Lecture notes: redesigning an antibody Fv against an ABM domain-containing protein

Target, an ABM domain-containing protein from Rhodospirillales (possibly one domain of it): MQTTTPTGTLAFTVTWEAKPGEVPALTEIVRRFLPLARQESGTQLLTVQQDAADPGKFLFYEIFDDEAAFAAHQEMPHFRELILEQALPRLLKRERTRYTPL
Starting binder, an antibody Fv with a heavy-chain and a light-chain variable domain: VH: EVQLVESGGGLVQPGGSLRLSCSASGFTFSQHTMHWVRQVPGKGLVWISFTFGFLDDTAYADSVRGRFIISRDNAKNTLYLEMNNLRGEDTAVYYCARLSFSQSDWGQGTLVTVSS VL: DIQLTQSPDSLAVSLGERATINCKSSQSLKFEDLPDAFINWYQQRPGQPPRLLIHWASKRASGVPDRFSGSGFGTDFTLTITSLQAEDVAIYYCQQFHDFPRTFGQGTKLEIK

This is the structural model for those sequences.
């Protein structure tokens, strides 16, 4: 039997829409970011996909242990440098949506 | 200790070319985004260009796009700025900088004077 | 390009008093659902390269005294210096890294009254 989801577990999607000409850089940023973020002890799942018809659209699906794990994730050097400083300025749109894991 | 040392500045005529170098030490150069920022004497700071530490990708301010070429040699821990078709408005002190989320490191700058 | 407008252009403040420098951005320096504001403050003393004081609007850089603080949100940001000291005579710049190209405010010259 599956165990119940621990109290405080956070699940998100994040969507990106790239500015014109920024897809190659964003793709490389994500490729460098993922292995680093997946090694964080509070990250249960972090996957990223590009839309099959439009590689300028990215979907992140993320699960963290709790609020503290998510806060720590946002303070990591690789998050601040690769996501905040390098990736976000290349986006037309970014949207985060919270979900309840079943 | 982080050190950034610029060199290659000097006097050049309009339309001329000049290559700036920045020698870096005290950090893992290949992993950091490096910047050039200039300052006309007595004026404010103006960002010029960067090259990413993890990618072969660069960006330029509109005022220098097509004339300036930023590059790096990770084996020599050296950042370069090749400046072509120089104009009077390019006269400035040029700073090499490492700008990160937690700190910034700047060289002492090198003066480029474009004058006939 | 994002324009940053500082005010005042210059100010004179007595030793031990409080100085306040404002920076207004032409557009928001925040992304939705992120707590961070994409603005830094730099100090440039005469004849020296710039020095980072405050990053991410409110976080003091390493080695920066407690008398320096930053605040603000969205488009309006403030650098505050309490207990002003002689070594604080400098030009102060705000700088955004929300968009490319990265841009600086025009600078605010701080002098002792």

Residues were numbered sequentially along each chain shown. Both the structures and the binding changes reported here were computed by a model; none was measured.

The site on the target was mostly helical, with two strand residues, R94 and R96, at one side. It mixed greasy residues (A25, I29, L82, L84, L88, P77, P89) with many charged ones: acidic E22, E28, E75, E81 and E85, and basic R32, R80, R90, R94 and R96. In the starting model, heavy-chain F52, F54 and L55 lay against Q86, R32, L82, A25 and E28, while heavy-chain F101 covered P77 and R80. Light-chain F31, L34, F38 and W56 lined the L84 and L88 region, and light-chain F97 and F100 covered E85, P89 and R90. Salt bridges surrounded these contacts: heavy-chain D57 with R90, light-chain D36 with R80, and light-chain K59 with E75.

Each mutant below was built from the running best, meaning the best design so far, and its replacements were kept only if it was predicted to improve on that design.

1. It seems that heavy-chain F50→R, L55→M and D57→N, when placed together in the running best, were strongly unfavorable to predicted binding, and none was kept. All three sit in CDR-H2. F50 had only grazed target R90, L55 had packed against A25 and E28, and D57 had formed a salt bridge with R90 despite lying near the like-charged E22. The model gave no trustworthy placement for the new side chains. Charge may be part of the reason: the arginine added a positive charge near R90, and the asparagine removed the negative one that had paired with it.

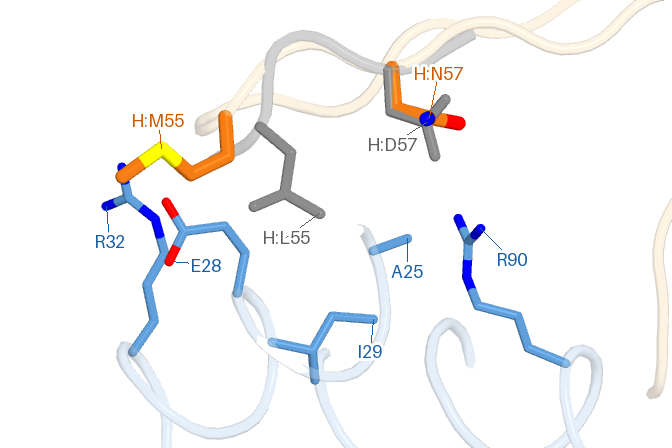
Heavy-chain L55→M and D57→N laid onto the earlier design's pose, old side chains gray, new ones orange, and target A25, E28, I29, R32 and R90 blue. These views use one predicted model apiece and draw its polar contacts as dashes; the discussion ignores those that don't recur across predictions.

2. Entry light-chain D36→E with H98→L, effect: predicted to be about neutral for binding, so the running best stood. In CDR-L1, D36 had paired with target R80; E36 kept that salt bridge but also came near the like-charged E75. In CDR-L3, position 98 touched P89 only lightly before and after. Elsewhere, light-chain D33 lost its backbone hydrogen bond to R96 and W56 its packing on E85, while heavy-chain L55 gained P24, heavy-chain F101 gained E81 and light-chain F31 gained F79. Glutamate carries the same charge as aspartate, which probably explains why the pairing survived.

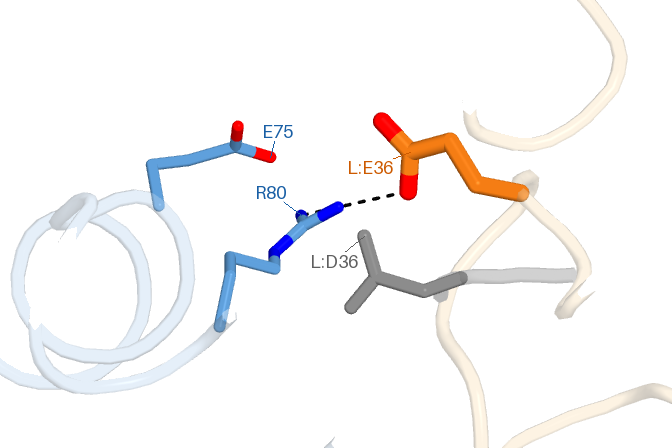
Light-chain D36→E, with the old binder laid onto the new pose, near target E75 and R80.

3. Status of heavy-chain D57→L with light-chain K59→N: predicted affinity was roughly retained from the running best, and the replacements were not adopted. D57 had bridged to target R90 and K59 to E75, and both salt bridges were lost. L57 instead packed on A25 and I29, while N59 had no steady contact. Heavy-chain F50 now packed on Q86, but heavy-chain T33 lost its hydrogen bond to Q86, heavy-chain F54 its packing on L82 and light-chain W56 its packing on E85. The new greasy contact perhaps offset some of the lost charge pairing.

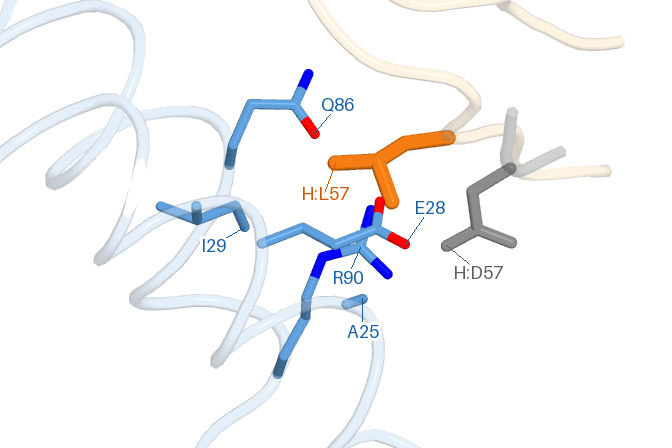
Heavy-chain D57→L, near target A25, E28, I29, Q86 and R90.

4. The interaction made by the light-chain D33→Q, L34→D variant was predicted to lose much strength against the running best, which was left unchanged. In CDR-L1, D33 had packed on target R96 and hydrogen-bonded to it through its backbone, and L34 had packed on L84 and R94. Neither new residue was placed with confidence. A charged aspartate is a likely mismatch for greasy L84, although the two replacements cannot be judged separately.

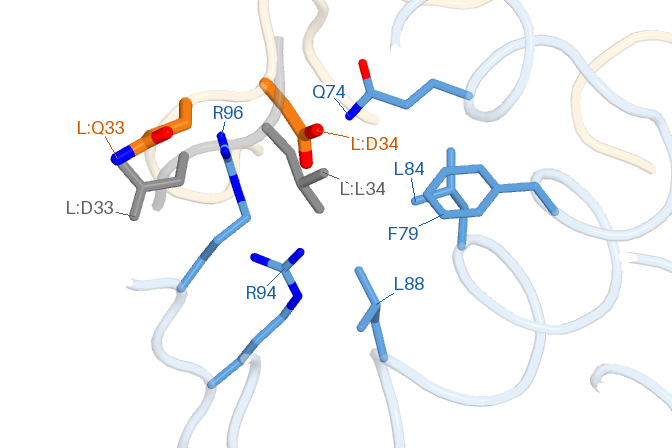
Light-chain D33→Q and L34→D laid onto the earlier design's pose, near target Q74, F79, L84, L88, R94 and R96.

5. It seems that heavy-chain Q31→Y and light-chain F100→M, when placed in the running best, were strongly unfavorable to predicted binding, and neither was carried forward. Q31, in CDR-H1, had made only slight contact with target E81. F100, in CDR-L3, had done more, packing on P89 and R90. The model could not place either new side chain reliably, so the contacts do not explain the drop.

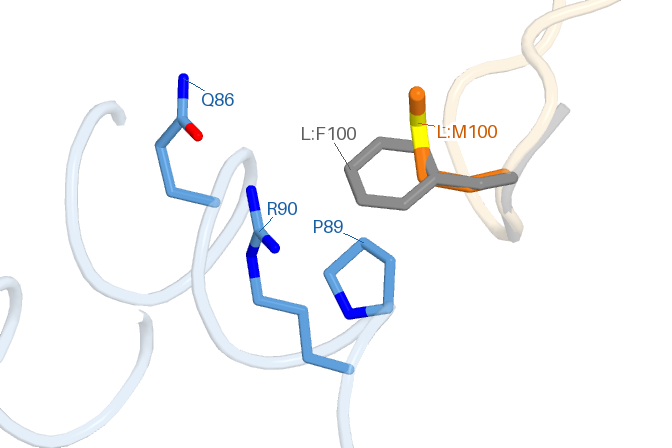
Light-chain F100→M, near target Q86, P89 and R90.

6. Entry heavy-chain F54→K and F101→R with light-chain D33→L, effect: predicted to be strongly unfavorable for binding, so the running best stood. F54 had packed on target R32 and L82, with a backbone hydrogen bond to R32. F101 had packed on P77 and R80, with a backbone hydrogen bond to E85. D33 had contacted R96. No dependable placement emerged for the three new residues. Like charges are a plausible problem, since K54 would sit near R32 and R101 near R80.

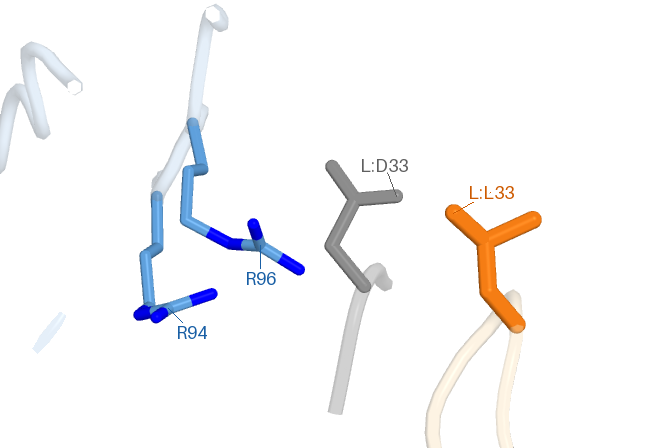
Light-chain D33→L laid onto the earlier design's pose, near target R94 and R96.

7. Status of heavy-chain L55→I with light-chain K59→R: predicted affinity improved over the running best, and both replacements were carried forward. I55 packed on target A25 and E28, just as L55 had. R59 kept the salt bridge with E75 and, like K59, lay near the like-charged R80. Each replacement preserved the character of the residue it replaced, greasy in one case and positive in the other. The listed contacts did not change, so they do not show where the gain came from.

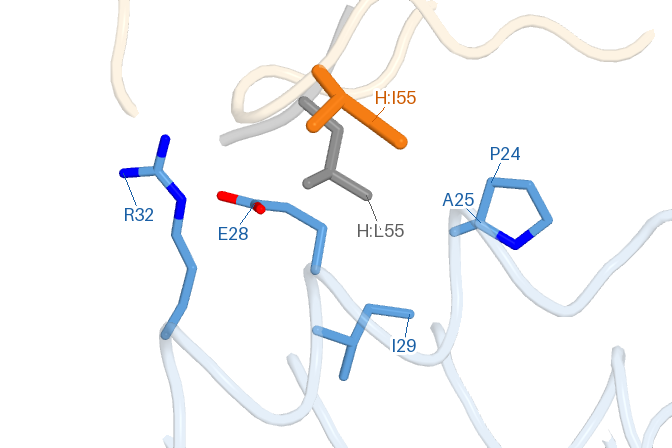
Heavy-chain L55→I, near target P24, A25, E28, I29 and R32.

8. The interaction made by the heavy-chain L99→I, light-chain F100→L variant was predicted to lose strength against the running best, and neither replacement was kept. L99, in CDR-H3, had lightly touched target E85; I99 had no steady contact. F100 had packed on P89 and R90, whereas L100 made only slight contact with P89. Light-chain R102 also lost its hydrogen bond to the backbone of E85. The smaller leucine may have covered less of the target in this pose, but the pair was not separated.

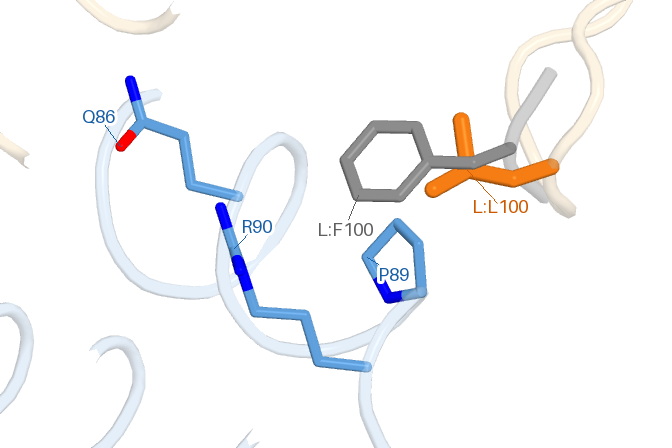
Light-chain F100→L, near target Q86, P89 and R90.

9. It seems that heavy-chain L99→F and light-chain D33→N, when placed in the running best, were strongly unfavorable to predicted binding, and the running best was unchanged. L99 had only brushed target E85. D33 now formed salt bridges with both R94 and R96, plus a backbone hydrogen bond to R96. Neither new side chain could be placed with confidence. Asparagine is neutral and cannot form those salt bridges, which may have contributed.

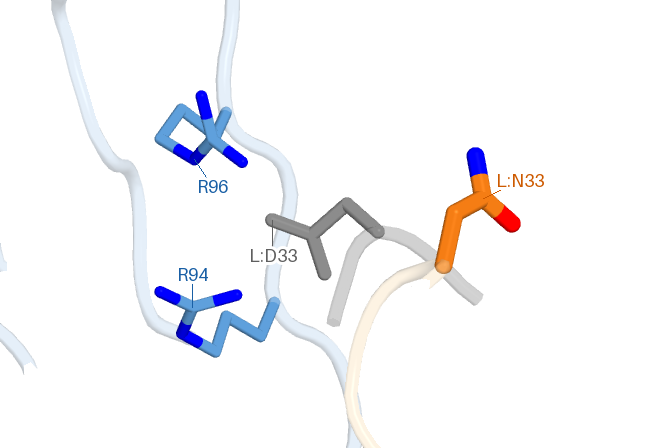
Light-chain D33→N laid onto the earlier design's pose, near target R94 and R96.

10. Entry light-chain F31→M with F97→H, effect: predicted to be unfavorable for binding, so neither was adopted. F31 had packed on target L88, and M31 packed on L84 instead. H97 kept the packing of F97 on E85 and added a hydrogen bond to it. Light-chain R102 gained a salt bridge with E85, but D33 lost its salt bridge with R94 and its backbone hydrogen bond to R96, and W56 lost its packing on R80. The lost contacts may have outweighed the new polar ones.

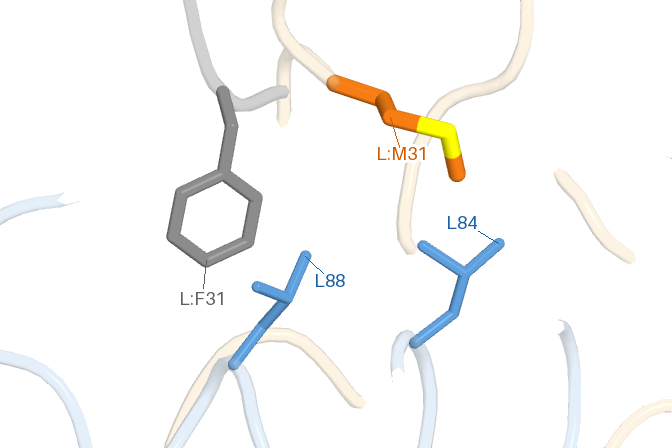
Light-chain F31→M, near target L84 and L88.

11. Status of heavy-chain D57→Y and S100→L with light-chain D99→I: predicted affinity was greatly diminished versus the running best, which stayed in place. D57 had bridged to target R90 and packed on A25, close to the like-charged E22. S100 had lightly touched E81 and E85, and D99 had done the same with K19 and P89. No reliable placement was found for the new residues. Tyrosine lacks the negative charge that had paired with R90, one possible contributor among three replacements.

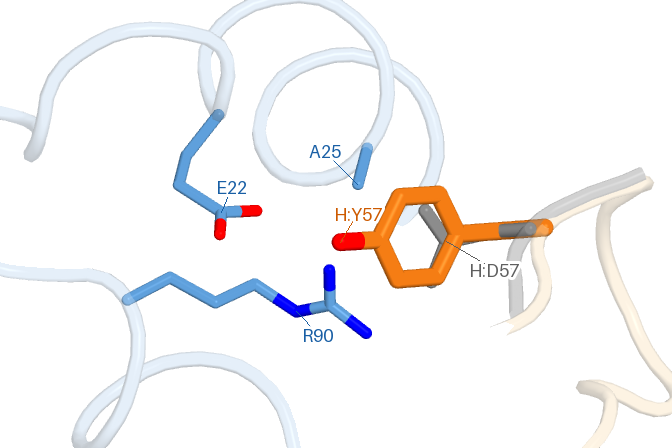
Heavy-chain D57→Y laid onto the earlier design's pose, near target E22, A25 and R90.

12. The interaction made by the heavy-chain F52→N, light-chain D99→F variant was predicted to keep roughly the strength of the running best, and the replacements were not adopted. F52 had packed on target I29 and Q86; N52 gave up that packing for a hydrogen bond to Q86. D99 had touched K19 and P89 slightly, and F99 had no steady contact. Light-chain F31 gained packing on F79, L84 and R94, while heavy-chain T33 lost its hydrogen bond to Q86 and light-chain D33 its salt bridge with R94. Heavy-chain D57 also moved away from E22. Polar asparagine suits polar Q86, which perhaps offset some of the lost packing.

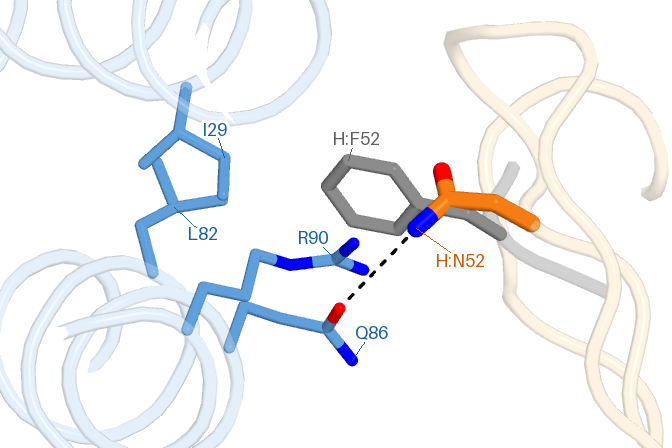
Heavy-chain F52→N, near target I29, L82, Q86 and R90.

13. It seems that heavy-chain F101→Y and S102→N with light-chain L34→V, when placed in the running best, were favorable to predicted binding, and all three were carried forward. F101 had packed on target P77 and R80. Y101 kept both, added packing on E85 and formed a backbone hydrogen bond to it. N102 touched E85 lightly, where S102 had no steady contact. V34 packed on L84, where L34 had packed on R94. Light-chain E32 gained a backbone hydrogen bond to R94, while D33 lost its salt bridges with R94 and R96. Tyrosine keeps the aromatic ring of phenylalanine, which likely helped preserve the packing at P77 and R80.

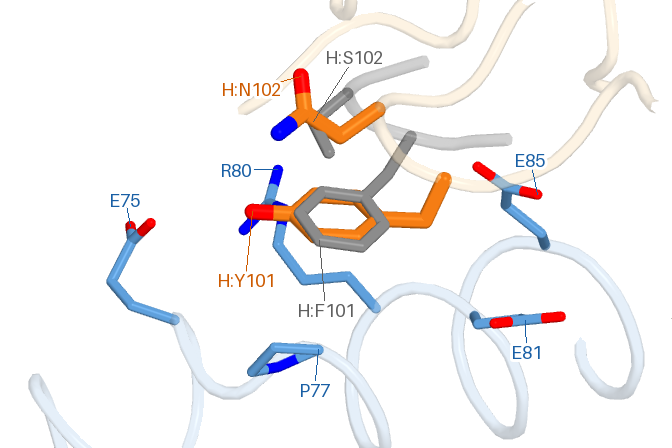
Heavy-chain F101→Y and S102→N, near target E75, P77, R80, E81 and E85.

14. Entry heavy-chain Q103→S with light-chain H98→K, effect: predicted to be favorable for binding, and both were carried forward. Position 103 had no steady target contact before or after, and position 98 still only grazed P89. The one listed gain lay next door, where light-chain D99 formed a salt bridge with target K19. That pairing of opposite charges may have helped, but the direct contacts of the replaced residues do not explain the improvement.

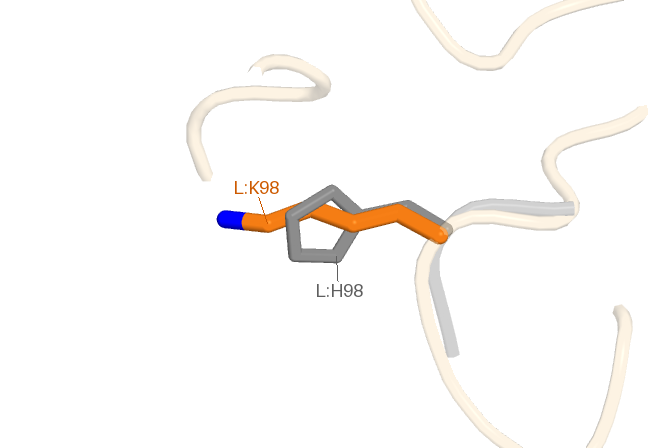
Light-chain H98→K, with no target residue close enough to be drawn.

15. Status of heavy-chain F52→Y and F54→L with light-chain D99→T: predicted affinity was greatly diminished versus the running best, and none was kept. Y52 kept packing on target Q86 and gained a hydrogen bond to it, but lost I29. F54 had packed on E28, R32 and L82; L54 kept only R32. T99 lost the salt bridge with K19 and merely touched P89. Heavy-chain I55 also lost P24. Leucine is smaller than phenylalanine and has no ring, which fits the reduced packing at position 54.

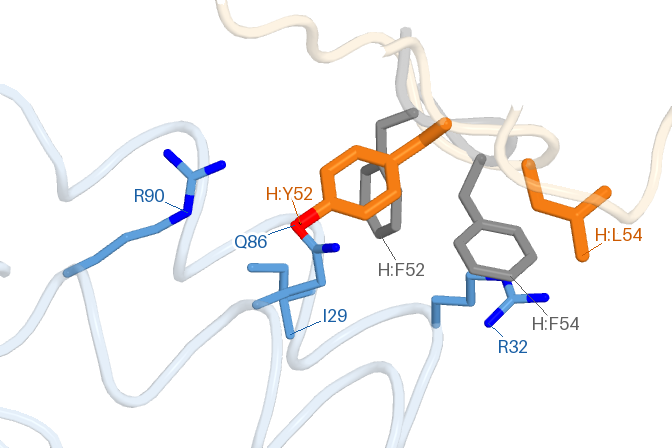
Heavy-chain F52→Y and F54→L, with the old binder laid onto the new pose, near target I29, R32, Q86 and R90.

16. The interaction made by the heavy-chain F54→D, light-chain D99→Y variant was predicted to lose much strength against the running best, which was retained. D54 kept none of F54's packing on target E28, R32 and L82, and Y99 lost the salt bridge with K19. Heavy-chain I55 lost P24, while the backbone hydrogen bonds from heavy-chain Y101 to E85 and light-chain E32 to R94 disappeared. Light-chain F38 gained L88, but light-chain D36 came near the like-charged E75. A small, charged aspartate probably cannot replace the greasy surface of phenylalanine.

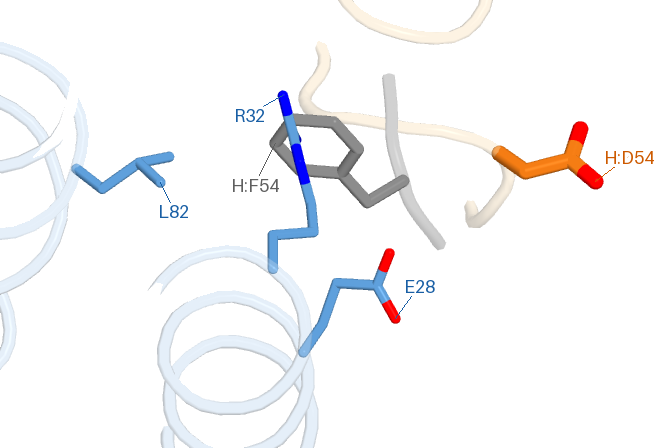
Heavy-chain F54→D, near target E28, R32 and L82.

17. It seems that heavy-chain F52→W and light-chain D36→G, when placed in the running best, were strongly unfavorable to predicted binding, and neither was carried forward. W52 kept I29 and gained target A25 and E28, but lost Q86. G36 had no steady contact, so the salt bridge with R80 was gone. Light-chain D33 regained a backbone hydrogen bond to R96, heavy-chain F54 lost L82, and light-chain F38 exchanged L84 for L88. Glycine has no charged side chain to pair with R80, a likely part of the loss.

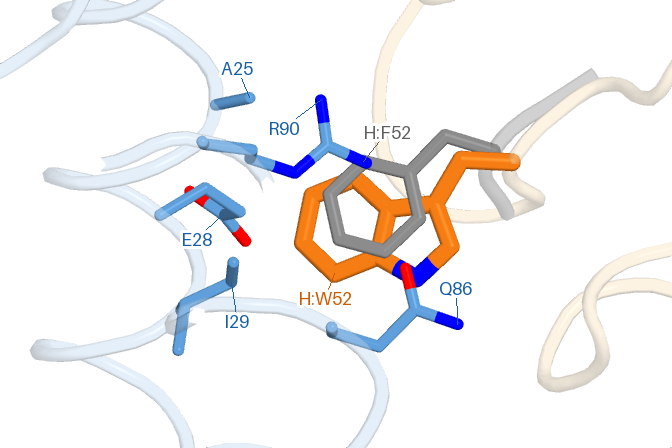
Heavy-chain F52→W, near target A25, E28, I29, Q86 and R90.

18. Entry heavy-chain I55→V with light-chain F100→L and P101→T, effect: predicted to be favorable for binding, and all three were adopted. I55 had packed on target P24, A25 and E28; V55 kept only E28. L100 held the packing of F100 on P89 and R90, unlike the same replacement in mutant 8, where little of it remained. Position 101 had no steady contact in either version, and light-chain D99 lost its salt bridge with K19. With fewer listed contacts overall, the gain is not explained by them.

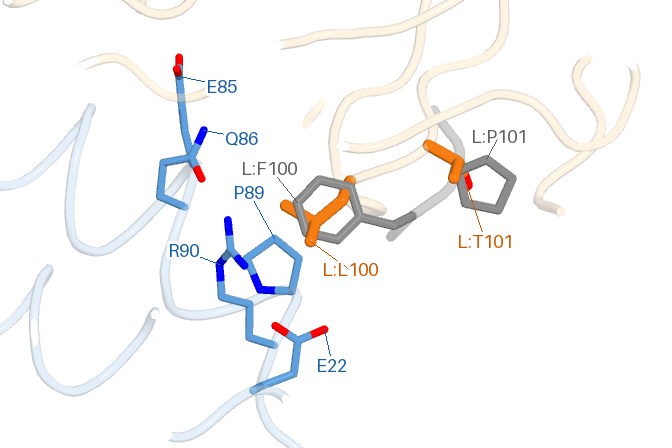
Light-chain F100→L and P101→T, near target E22, E85, Q86, P89 and R90.

The overall best was therefore the design from mutant 18, which also carried the replacements from mutants 7, 13 and 14. It was predicted to bind far better than the starting design, and its modelled interface was a confident one.

Final binder, heavy-chain and light-chain: VH: EVQLVESGGGLVQPGGSLRLSCSASGFTFSQHTMHWVRQVPGKGLVWISFTFGFVDDTAYADSVRGRFIISRDNAKNTLYLEMNNLRGEDTAVYYCARLSYNSSDWGQGTLVTVSS VL: DIQLTQSPDSLAVSLGERATINCKSSQSLKFEDVPDAFINWYQQRPGQPPRLLIHWASRRASGVPDRFSGSGFGTDFTLTITSLQAEDVAIYYCQQFKDLTRTFGQGTKLEIK

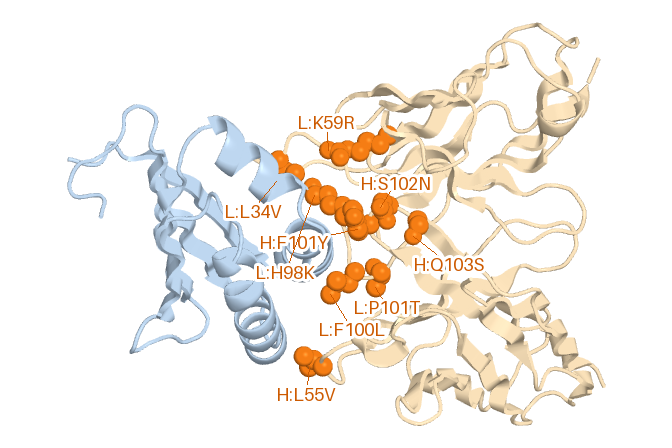
The whole final complex, target pale blue and binder pale orange, with side chains that differ from the start as orange spheres.

What this target wants from a binder

On the heavy-chain side, the predictions favor an aromatic residue at 54, where lysine, leucine and aspartate all appeared in much weaker mutants. They also favor an aromatic at 101, against P77 and R80: tyrosine came with a gain, arginine with a large loss. Phenylalanine remained at 52; asparagine was tolerated there, while tyrosine and tryptophan came with large losses. At 55, beside E28, isoleucine and valine accompanied gains and methionine a large loss. Aspartate at 57 can pair with R90, yet leucine was tolerated, so that salt bridge does not look essential.

On the light-chain side, the predictions favor a small greasy residue at 34 against L84, and an acid at 36 to pair with R80. They also favor a positive residue at 59 to pair with E75, although asparagine was tolerated. F31, F38, W56 and F97 supply further packing, and mutant 10 argues for caution at 31 and 97. At 100, leucine did well only where it kept its packing on P89 and R90. D33 is best left alone: asparagine, glutamine and leucine all came with large losses, even though the final model shows no steady contact for it.

The main things to avoid are positive charges facing R32, R80 or R90, and charged residues in greasy positions. Most replacements were tried in groups, so these lessons are leads for single-replacement tests.